Researcher: The target is an ArsR/SmtB family transcription factor from Roseobacteraceae. Its site is a helical surface of aromatic, aliphatic and charged residues, and the binder is a three-helix minibinder.

Target: MSNVDTVFSSLAHPVRRQILERLLDGPNTVNQLGADHDVSPGAISQHLKVLEQAGMIRRTLRGRQHLIELEKRGFQPVVSWVERYATFWNSNFISLGAFINREDSDEP

Starting binder: SELEKQNKKMLKYADDLKIILKKNKDVPKEKADYGVKSFKKMIEIQIKLMKIKANPEKATKEEKKEAKKDFKILEPLNEIFMEMVKELKKNQ

Predicted complex (target, then binder):
């Protein structure tokens, strides 16, 4: 399983996407993240464990509370993957253009 | 081929790229949505054109004419994609 697959697997659940979106605005305690009536405290803890294992969040113990923060460097495998794809895309785009123009020249 | 595998994988994860784009607070939600939508269309057109390029003798005159129109659509989509790549690379 690639690092890219690990990042996207961690985002697959709607609750985990909501957690990450809230963390874009700054650190949160576990209680602050667990405001949803449809998700138990145990389920929030499980989701945070998945995100932490994927490298997407970090936690700091402050007194008896865990402060949860986004680990933006956790996205780096996806950024690198898109950069590599852009290289393949540029080469293919040029090749398609050459093909399309050559077909036009060969047709009456 | 490797590009065909990467195209399929990119389409699979395209919507998840929205959250990565939003890690930069300056990217509006509408810009992220538009970028991802444009990226998906770029890939779909690319796949179509790659099929024609692989077997040009099997393409009809109408399919070849449509391919020229499709390639012109790719030009502005390429610019949007490159801007999306720049946004993804921004560090905090």
């Amino acid at each position: 399983m690639s690092n890219v697959d690990t990042v996207f697997s961690s985002l697959a659940h709607p609750v985990r996407r909501q957690i990450l979106e809230r963390l874009l605005d700054g650190p949160n305690t576990v209680n602050q993240l667990g405001a949803d009536h449809d998700v138990s405290p145990g389920a929030i803890s499980q989701h945070l464990k998945v995100l932490e294992q994927a490298g997407m969040i970090r936690r700091t113990l402050r007194g008896r509370q865990h402060l949860i923060e986004l680990e933006k460097r956790g996205f780096q495998p996806v950024v690198s993957w898109v950069e590599r794809y852009a290289t393949f895309w540029n080469s293919n785009f040029i090749s398609l253009g050459a093909f399309i123009n050559r077909e036009d020249s060969d047709e009456p | 081929s490797e590009l065909e595998k990467q195209n399929k994988k990119m389409l699979k994860y395209a919507d998840d790229l929205k959250i990565i784009l939003k890690k930069n607070k300056d990217v509006p939600k509408e810009k992220a949505d538009y970028g991802v939508k444009s990226f998906k269309k770029m890939i779909e057109i690319q796949i179509k054109l790659m099929k024609i390029k692989a077997n040009p003798e099997k393409a009809t005159k109408e399919e070849k004419k449509e391919a020229k129109k499709d390639f012109k659509i790719l030009e502005p989509l390429n610019e949007i994609f490159m801007e999306m790549v720049k946004e993804l690379k921004k560090n905090q």

Modeller: Every structure and outcome here is computed, with nothing measured. Residues are the binder's unless marked as the target's.

Researcher: Take K9L+L17W in helix 1. Lys9 forms a salt bridge with target Asp5 and touches target Trp81, while Leu17 grazes target Phe8, Val78 and Val82. Does binding improve over the start?

Modeller: No, predicted binding declines, so the start remains the working design. Trp17 lies against target Phe8, Val78, Trp81 and Val82, but Leu9 loses the salt bridge. That loss or the added bulk may be responsible.

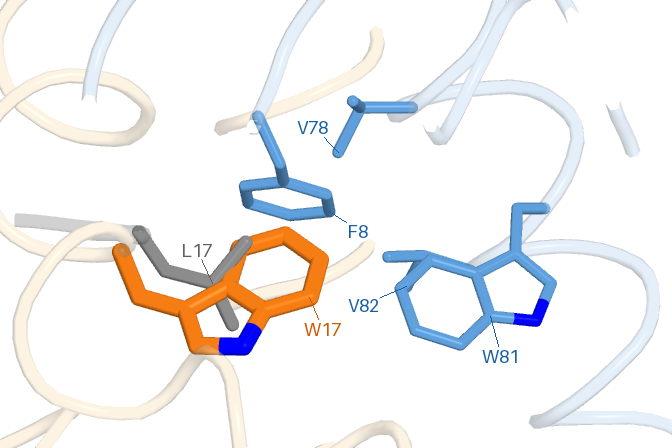
L17W beside target Phe8, Val78, Trp81 and Val82, with the old side chain gray, the new one orange and target residues blue. The close-ups each come from a single predicted structure, whose polar contacts are dashed; the discussion ignores those that don't recur across predictions.

Researcher: Loop residue Pro56 touches target Phe99, and Lys68 in helix 3 meets target Ile100 and pairs with target Asp104. How does P56L+K68N compare?

Modeller: It is predicted to bind comparably and is not kept. Leu56 adds contact with target Glu103, while Asn68 retains only target Ile100. The salt bridges at this end disappear, suggesting they are dispensable or compensated.

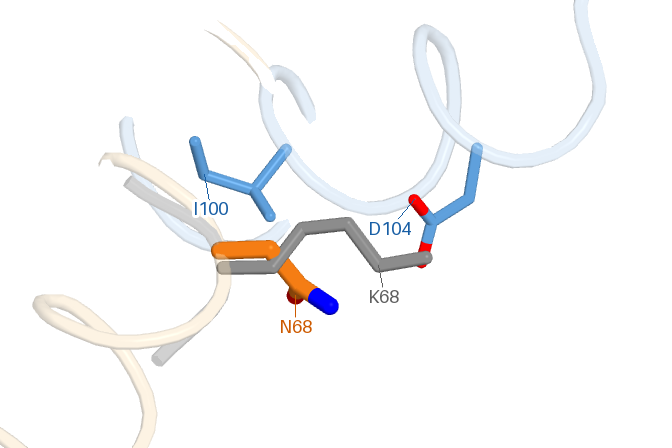
K68N with target Ile100 and Asp104.

Researcher: Asn7 in helix 1 hydrogen-bonds to target Tyr85, and Lys64 in helix 3 pairs with target Glu103. Verdict on N7L+K64N?

Modeller: Detrimental, by prediction. Leu7 touches target Tyr85 without the hydrogen bond, and Asn64 hardly reaches target Glu103. Since the previous design tolerates losing that salt bridge, Asn7 seems the likelier loss.

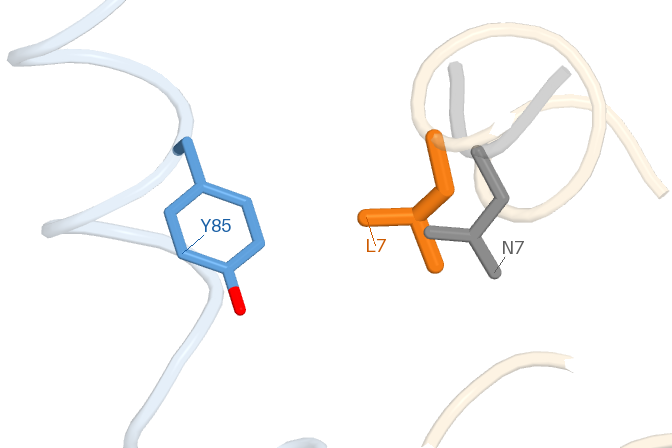
N7L with target Tyr85.

Researcher: In helix 1, Met10 rests on target Trp81, Val82 and Tyr85, and Tyr13 on target Phe8 and Trp81. M10E+Y13V: good idea or bad?

Modeller: Bad idea; predicted binding drops sharply. The binder shifts, leaving Glu10 without a stable contact and Val13 against target Phe88. A charge and a smaller side chain probably suit this hydrophobic patch poorly.

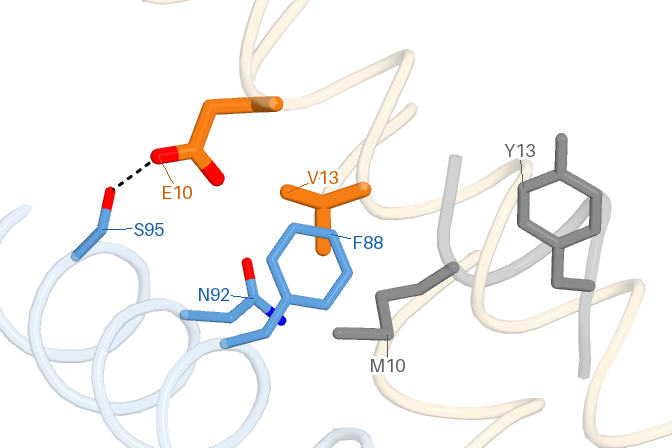
M10E+Y13V with target Phe88, Asn92 and Ser95, the old binder overlaid on the new pose.

Researcher: Gln46 in helix 2 hydrogen-bonds to target Tyr85 and Asn92 and touches target Trp89. Val85 in helix 3 skims target Val82, Glu83 and Ala86. Does Q46L+V85M improve binding?

Modeller: No, modelled binding declines. Met85 settles against target Val82 and Glu83, but Leu46 keeps only target Trp89. The extra packing may not repay the lost hydrogen bonds.

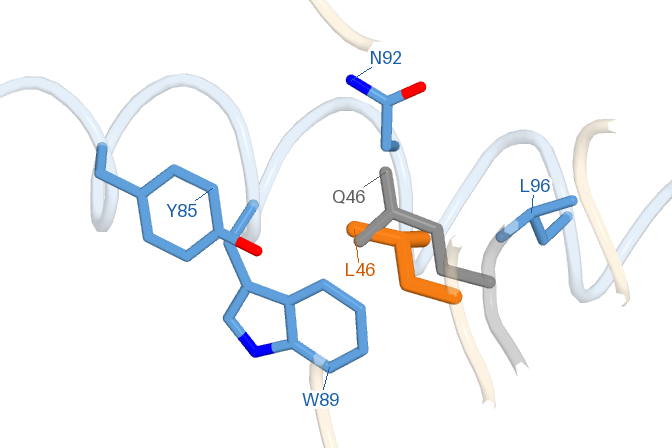
Q46L with target Tyr85, Trp89, Asn92 and Leu96.

Researcher: K9E+Y13D replaces the lysine paired with target Asp5 and the tyrosine on target Phe8 and Trp81. How does it compare?

Modeller: It is predicted to bind far worse, and no reliable binding arrangement emerges. Plausibly, two new acids repel target Asp5 while leaving the aromatic rings uncovered.

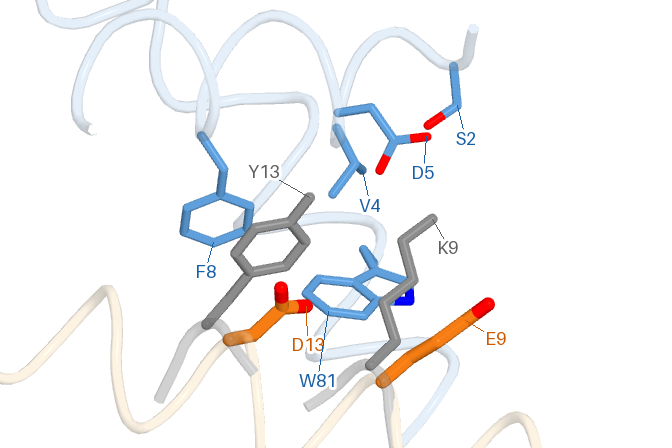
K9E+Y13D overlaid on the earlier pose, with target Asp5, Phe8 and Trp81.

Researcher: Y13F+K37E changes that same tyrosine and Lys37 in helix 2, which has no lasting target contact. Verdict?

Modeller: Strongly detrimental in the prediction. Phe13 keeps target Phe8 but loses target Trp81, and Glu37 stays off the interface. The hydroxyl may help position the ring, though the charge reversal could also contribute.

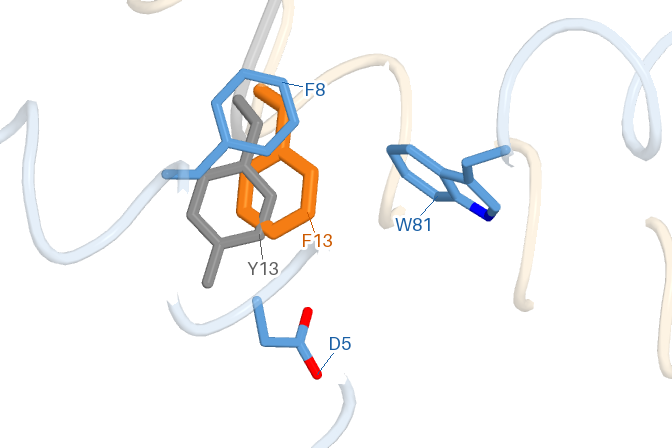
Y13F with target Asp5, Phe8 and Trp81.

Researcher: Ile43 in helix 2 brushes target Tyr85, and Phe81 in helix 3 covers target Tyr85, Ala86 and Trp89. Is I43L+F81L a good idea?

Modeller: A bad one; computed binding falls steeply. Leu43 gains contact with target Tyr85, but Leu81 misses target Trp89. The ring may be needed to span this patch.

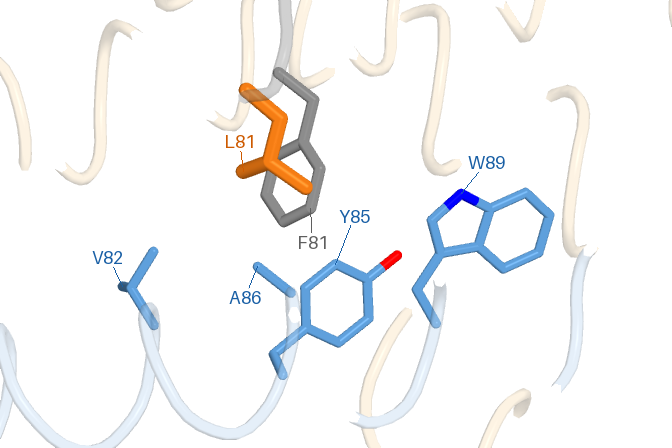
F81L with target Val82, Tyr85, Ala86 and Trp89.

Researcher: Tyr13 lies on target Phe8 and Trp81, and Leu49 in helix 2 on target Leu96. Does Y13M+L49E improve binding?

Modeller: No, predicted binding declines greatly, and the binder's placement is too uncertain to read contacts. Removing a ring and putting charge beside a leucine could each hurt.

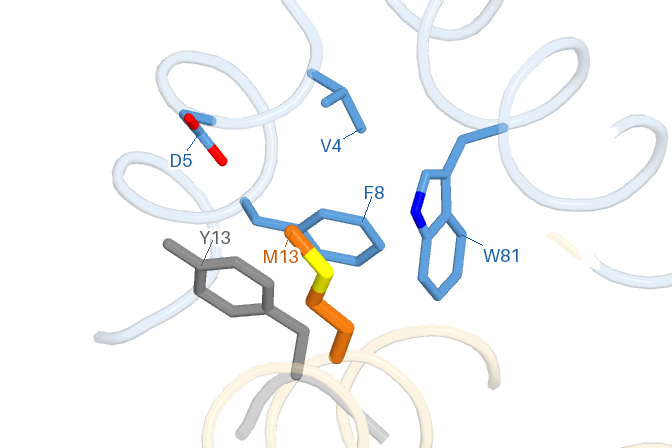
Y13M with target Val4, Asp5, Phe8 and Trp81.

Researcher: Asp16 in helix 1 touches target Phe8, and Leu74 in helix 3 touches target Trp89 and Phe93. How does the binder fare after D16A+L74Y?

Modeller: It is expected to bind worse. Ala16 meets target Leu11, and Tyr74 keeps the leucine's partners, but Asn78 loses its packing against target Trp89. The larger ring may disturb its neighbours.

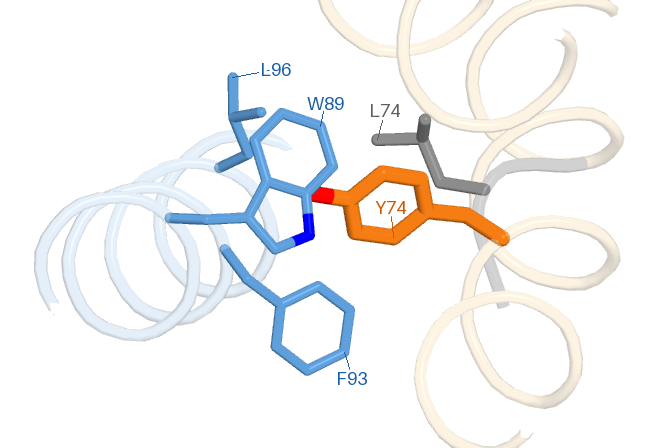
L74Y with target Trp89, Phe93 and Leu96.

Researcher: I20M+L74F alters that same leucine, plus Ile20 in helix 1, which sits against target Phe75 and Val78. Verdict?

Modeller: Predicted to be strongly detrimental. Both keep their partners, and Met20 adds target Leu11, so their contacts don't explain the drop. Crowding by a ring at 74 would fit both designs, though neither isolates it.

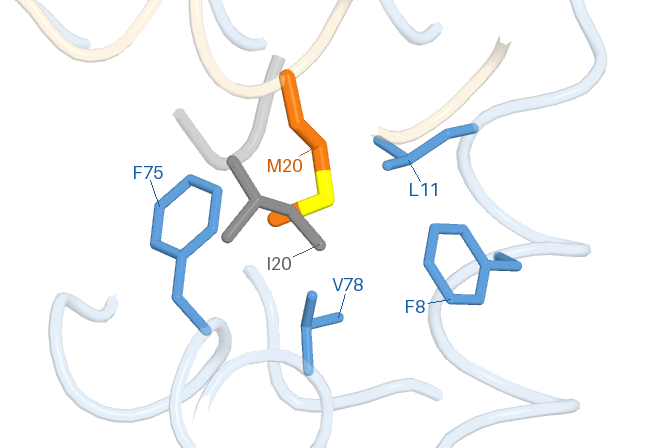
I20M with target Phe8, Leu11, Phe75 and Val78.

Researcher: Gln6 in helix 1 hydrogen-bonds to target Trp81 and touches target Tyr85, while Lys64 pairs with target Glu103. Q6L+K64Y: good or bad?

Modeller: Good idea; predicted affinity rises, and this becomes the working design. Leu6 lies against target Tyr85 and Phe88, and Tyr64 against target Phe99. Covering these rings probably outweighs the lost polar contacts, though the credit cannot be divided.

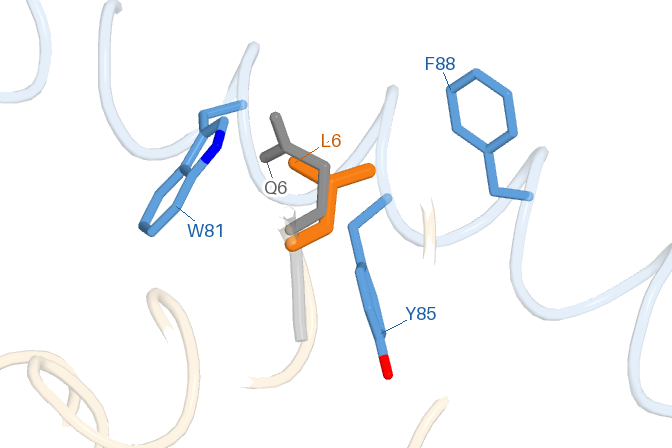
Q6L with target Trp81, Tyr85 and Phe88.

Researcher: In helix 1, Ile19 now touches target Arg17 and Glu21. Lys23 touches target Phe75 and has a backbone hydrogen bond with target Lys72. Does I19W+K23M improve on the working design?

Modeller: Yes, predicted binding improves, and both edits are carried forward. Trp19 spans target Leu11, Arg17, Leu20, Glu21 and Phe75, hydrogen-bonding to the glutamate. Met23 meets target Leu20, Leu24 and Phe75. Together they seem to fill a hydrophobic patch, with the indole also suiting its polar edge.

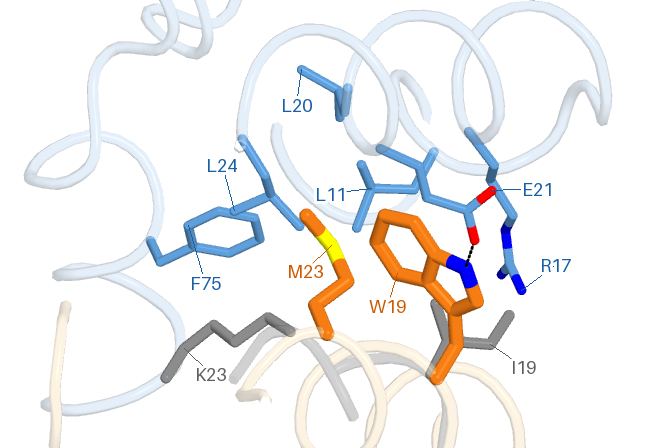
I19W+K23M with target Leu11, Arg17, Leu20, Glu21, Leu24 and Phe75, the old binder overlaid on the new pose.

Researcher: Lys22 in helix 1 now lacks a stable contact, and Met82 in helix 3 touches target Ala86. How does K22R+M82N compare?

Modeller: It is predicted to bind worse than the working design. Arg22 only grazes target Leu24, Asn82 loses contact, and Trp19 slips off target Leu11 and Leu20. Reduced hydrophobic packing is a plausible cause.

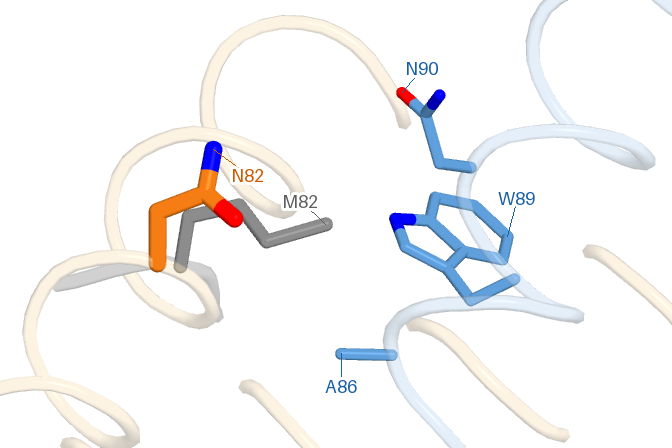
M82N with target Ala86, Trp89 and Asn90.

Researcher: K22R+M50Q changes that lysine along with Met50 in helix 2, which rests on target Leu96. Verdict?

Modeller: Detrimental, as modelled. Gln50 keeps that contact and hydrogen-bonds to target Asn92, while Arg22 finds no steady partner. Trp19 again loses target Leu11 and Leu20, so the shared K22R is a suspect, though it never appears alone.

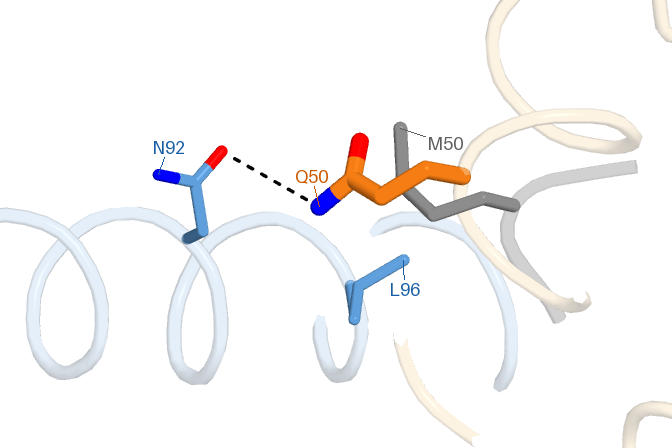
M50Q with target Asn92 and Leu96.

Researcher: Asp16 now touches target Phe8 and pairs with target Arg17, while loop residue Asn91 skims target Lys72. D16V+N91S: good idea or bad?

Modeller: Neither, really. Predicted binding holds steady, and the working design stays. Val16 meets target Phe8 and Leu11, perhaps offsetting the lost salt bridge, and Ser91 only brushes target Val79.

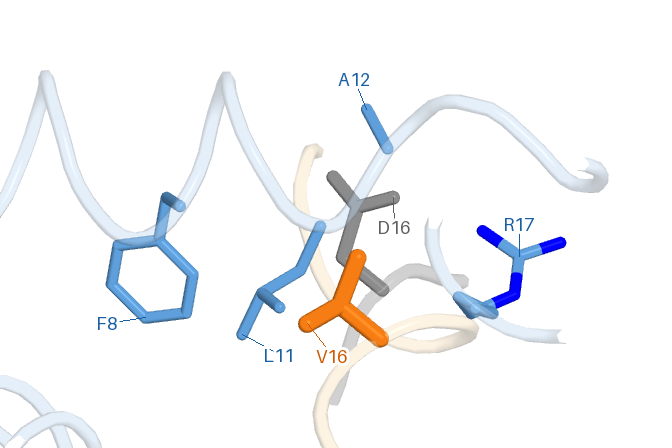
D16V with target Phe8, Leu11, Ala12 and Arg17.

Researcher: Which design is best overall?

Modeller: The one carrying Q6L+I19W+K23M+K64Y, predicted to bind far better than the start, with a confidently modelled interface.

Final binder: SELEKLNKKMLKYADDLKWILKMNKDVPKEKADYGVKSFKKMIEIQIKLMKIKANPEKATKEEYKEAKKDFKILEPLNEIFMEMVKELKKNQ

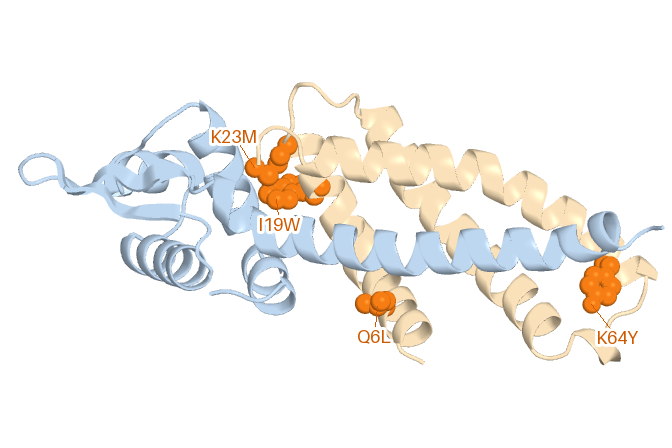
The final complex, with the target pale blue, the binder pale orange and side chains changed from the start as orange spheres.

Researcher: What does this target want from a binder?

Modeller: The predictions favor broad hydrophobic coverage: leucine at 6 against target Tyr85 and Phe88, an aromatic at 64 against target Phe99, and tryptophan at 19 with methionine at 23 around target Leu20 and Phe75.

They also favor keeping the rings of Tyr13 and Phe81, nonpolar Met10, Ile20, Leu49, Leu74 and Met82, polar Asn7 and Gln46, and positive Lys9 opposite target Asp5. They disfavor acids at 9, 10, 13 and 49, rings at 17 and 74, and arginine at 22. Because the edits come in pairs, each single-position preference is an inference.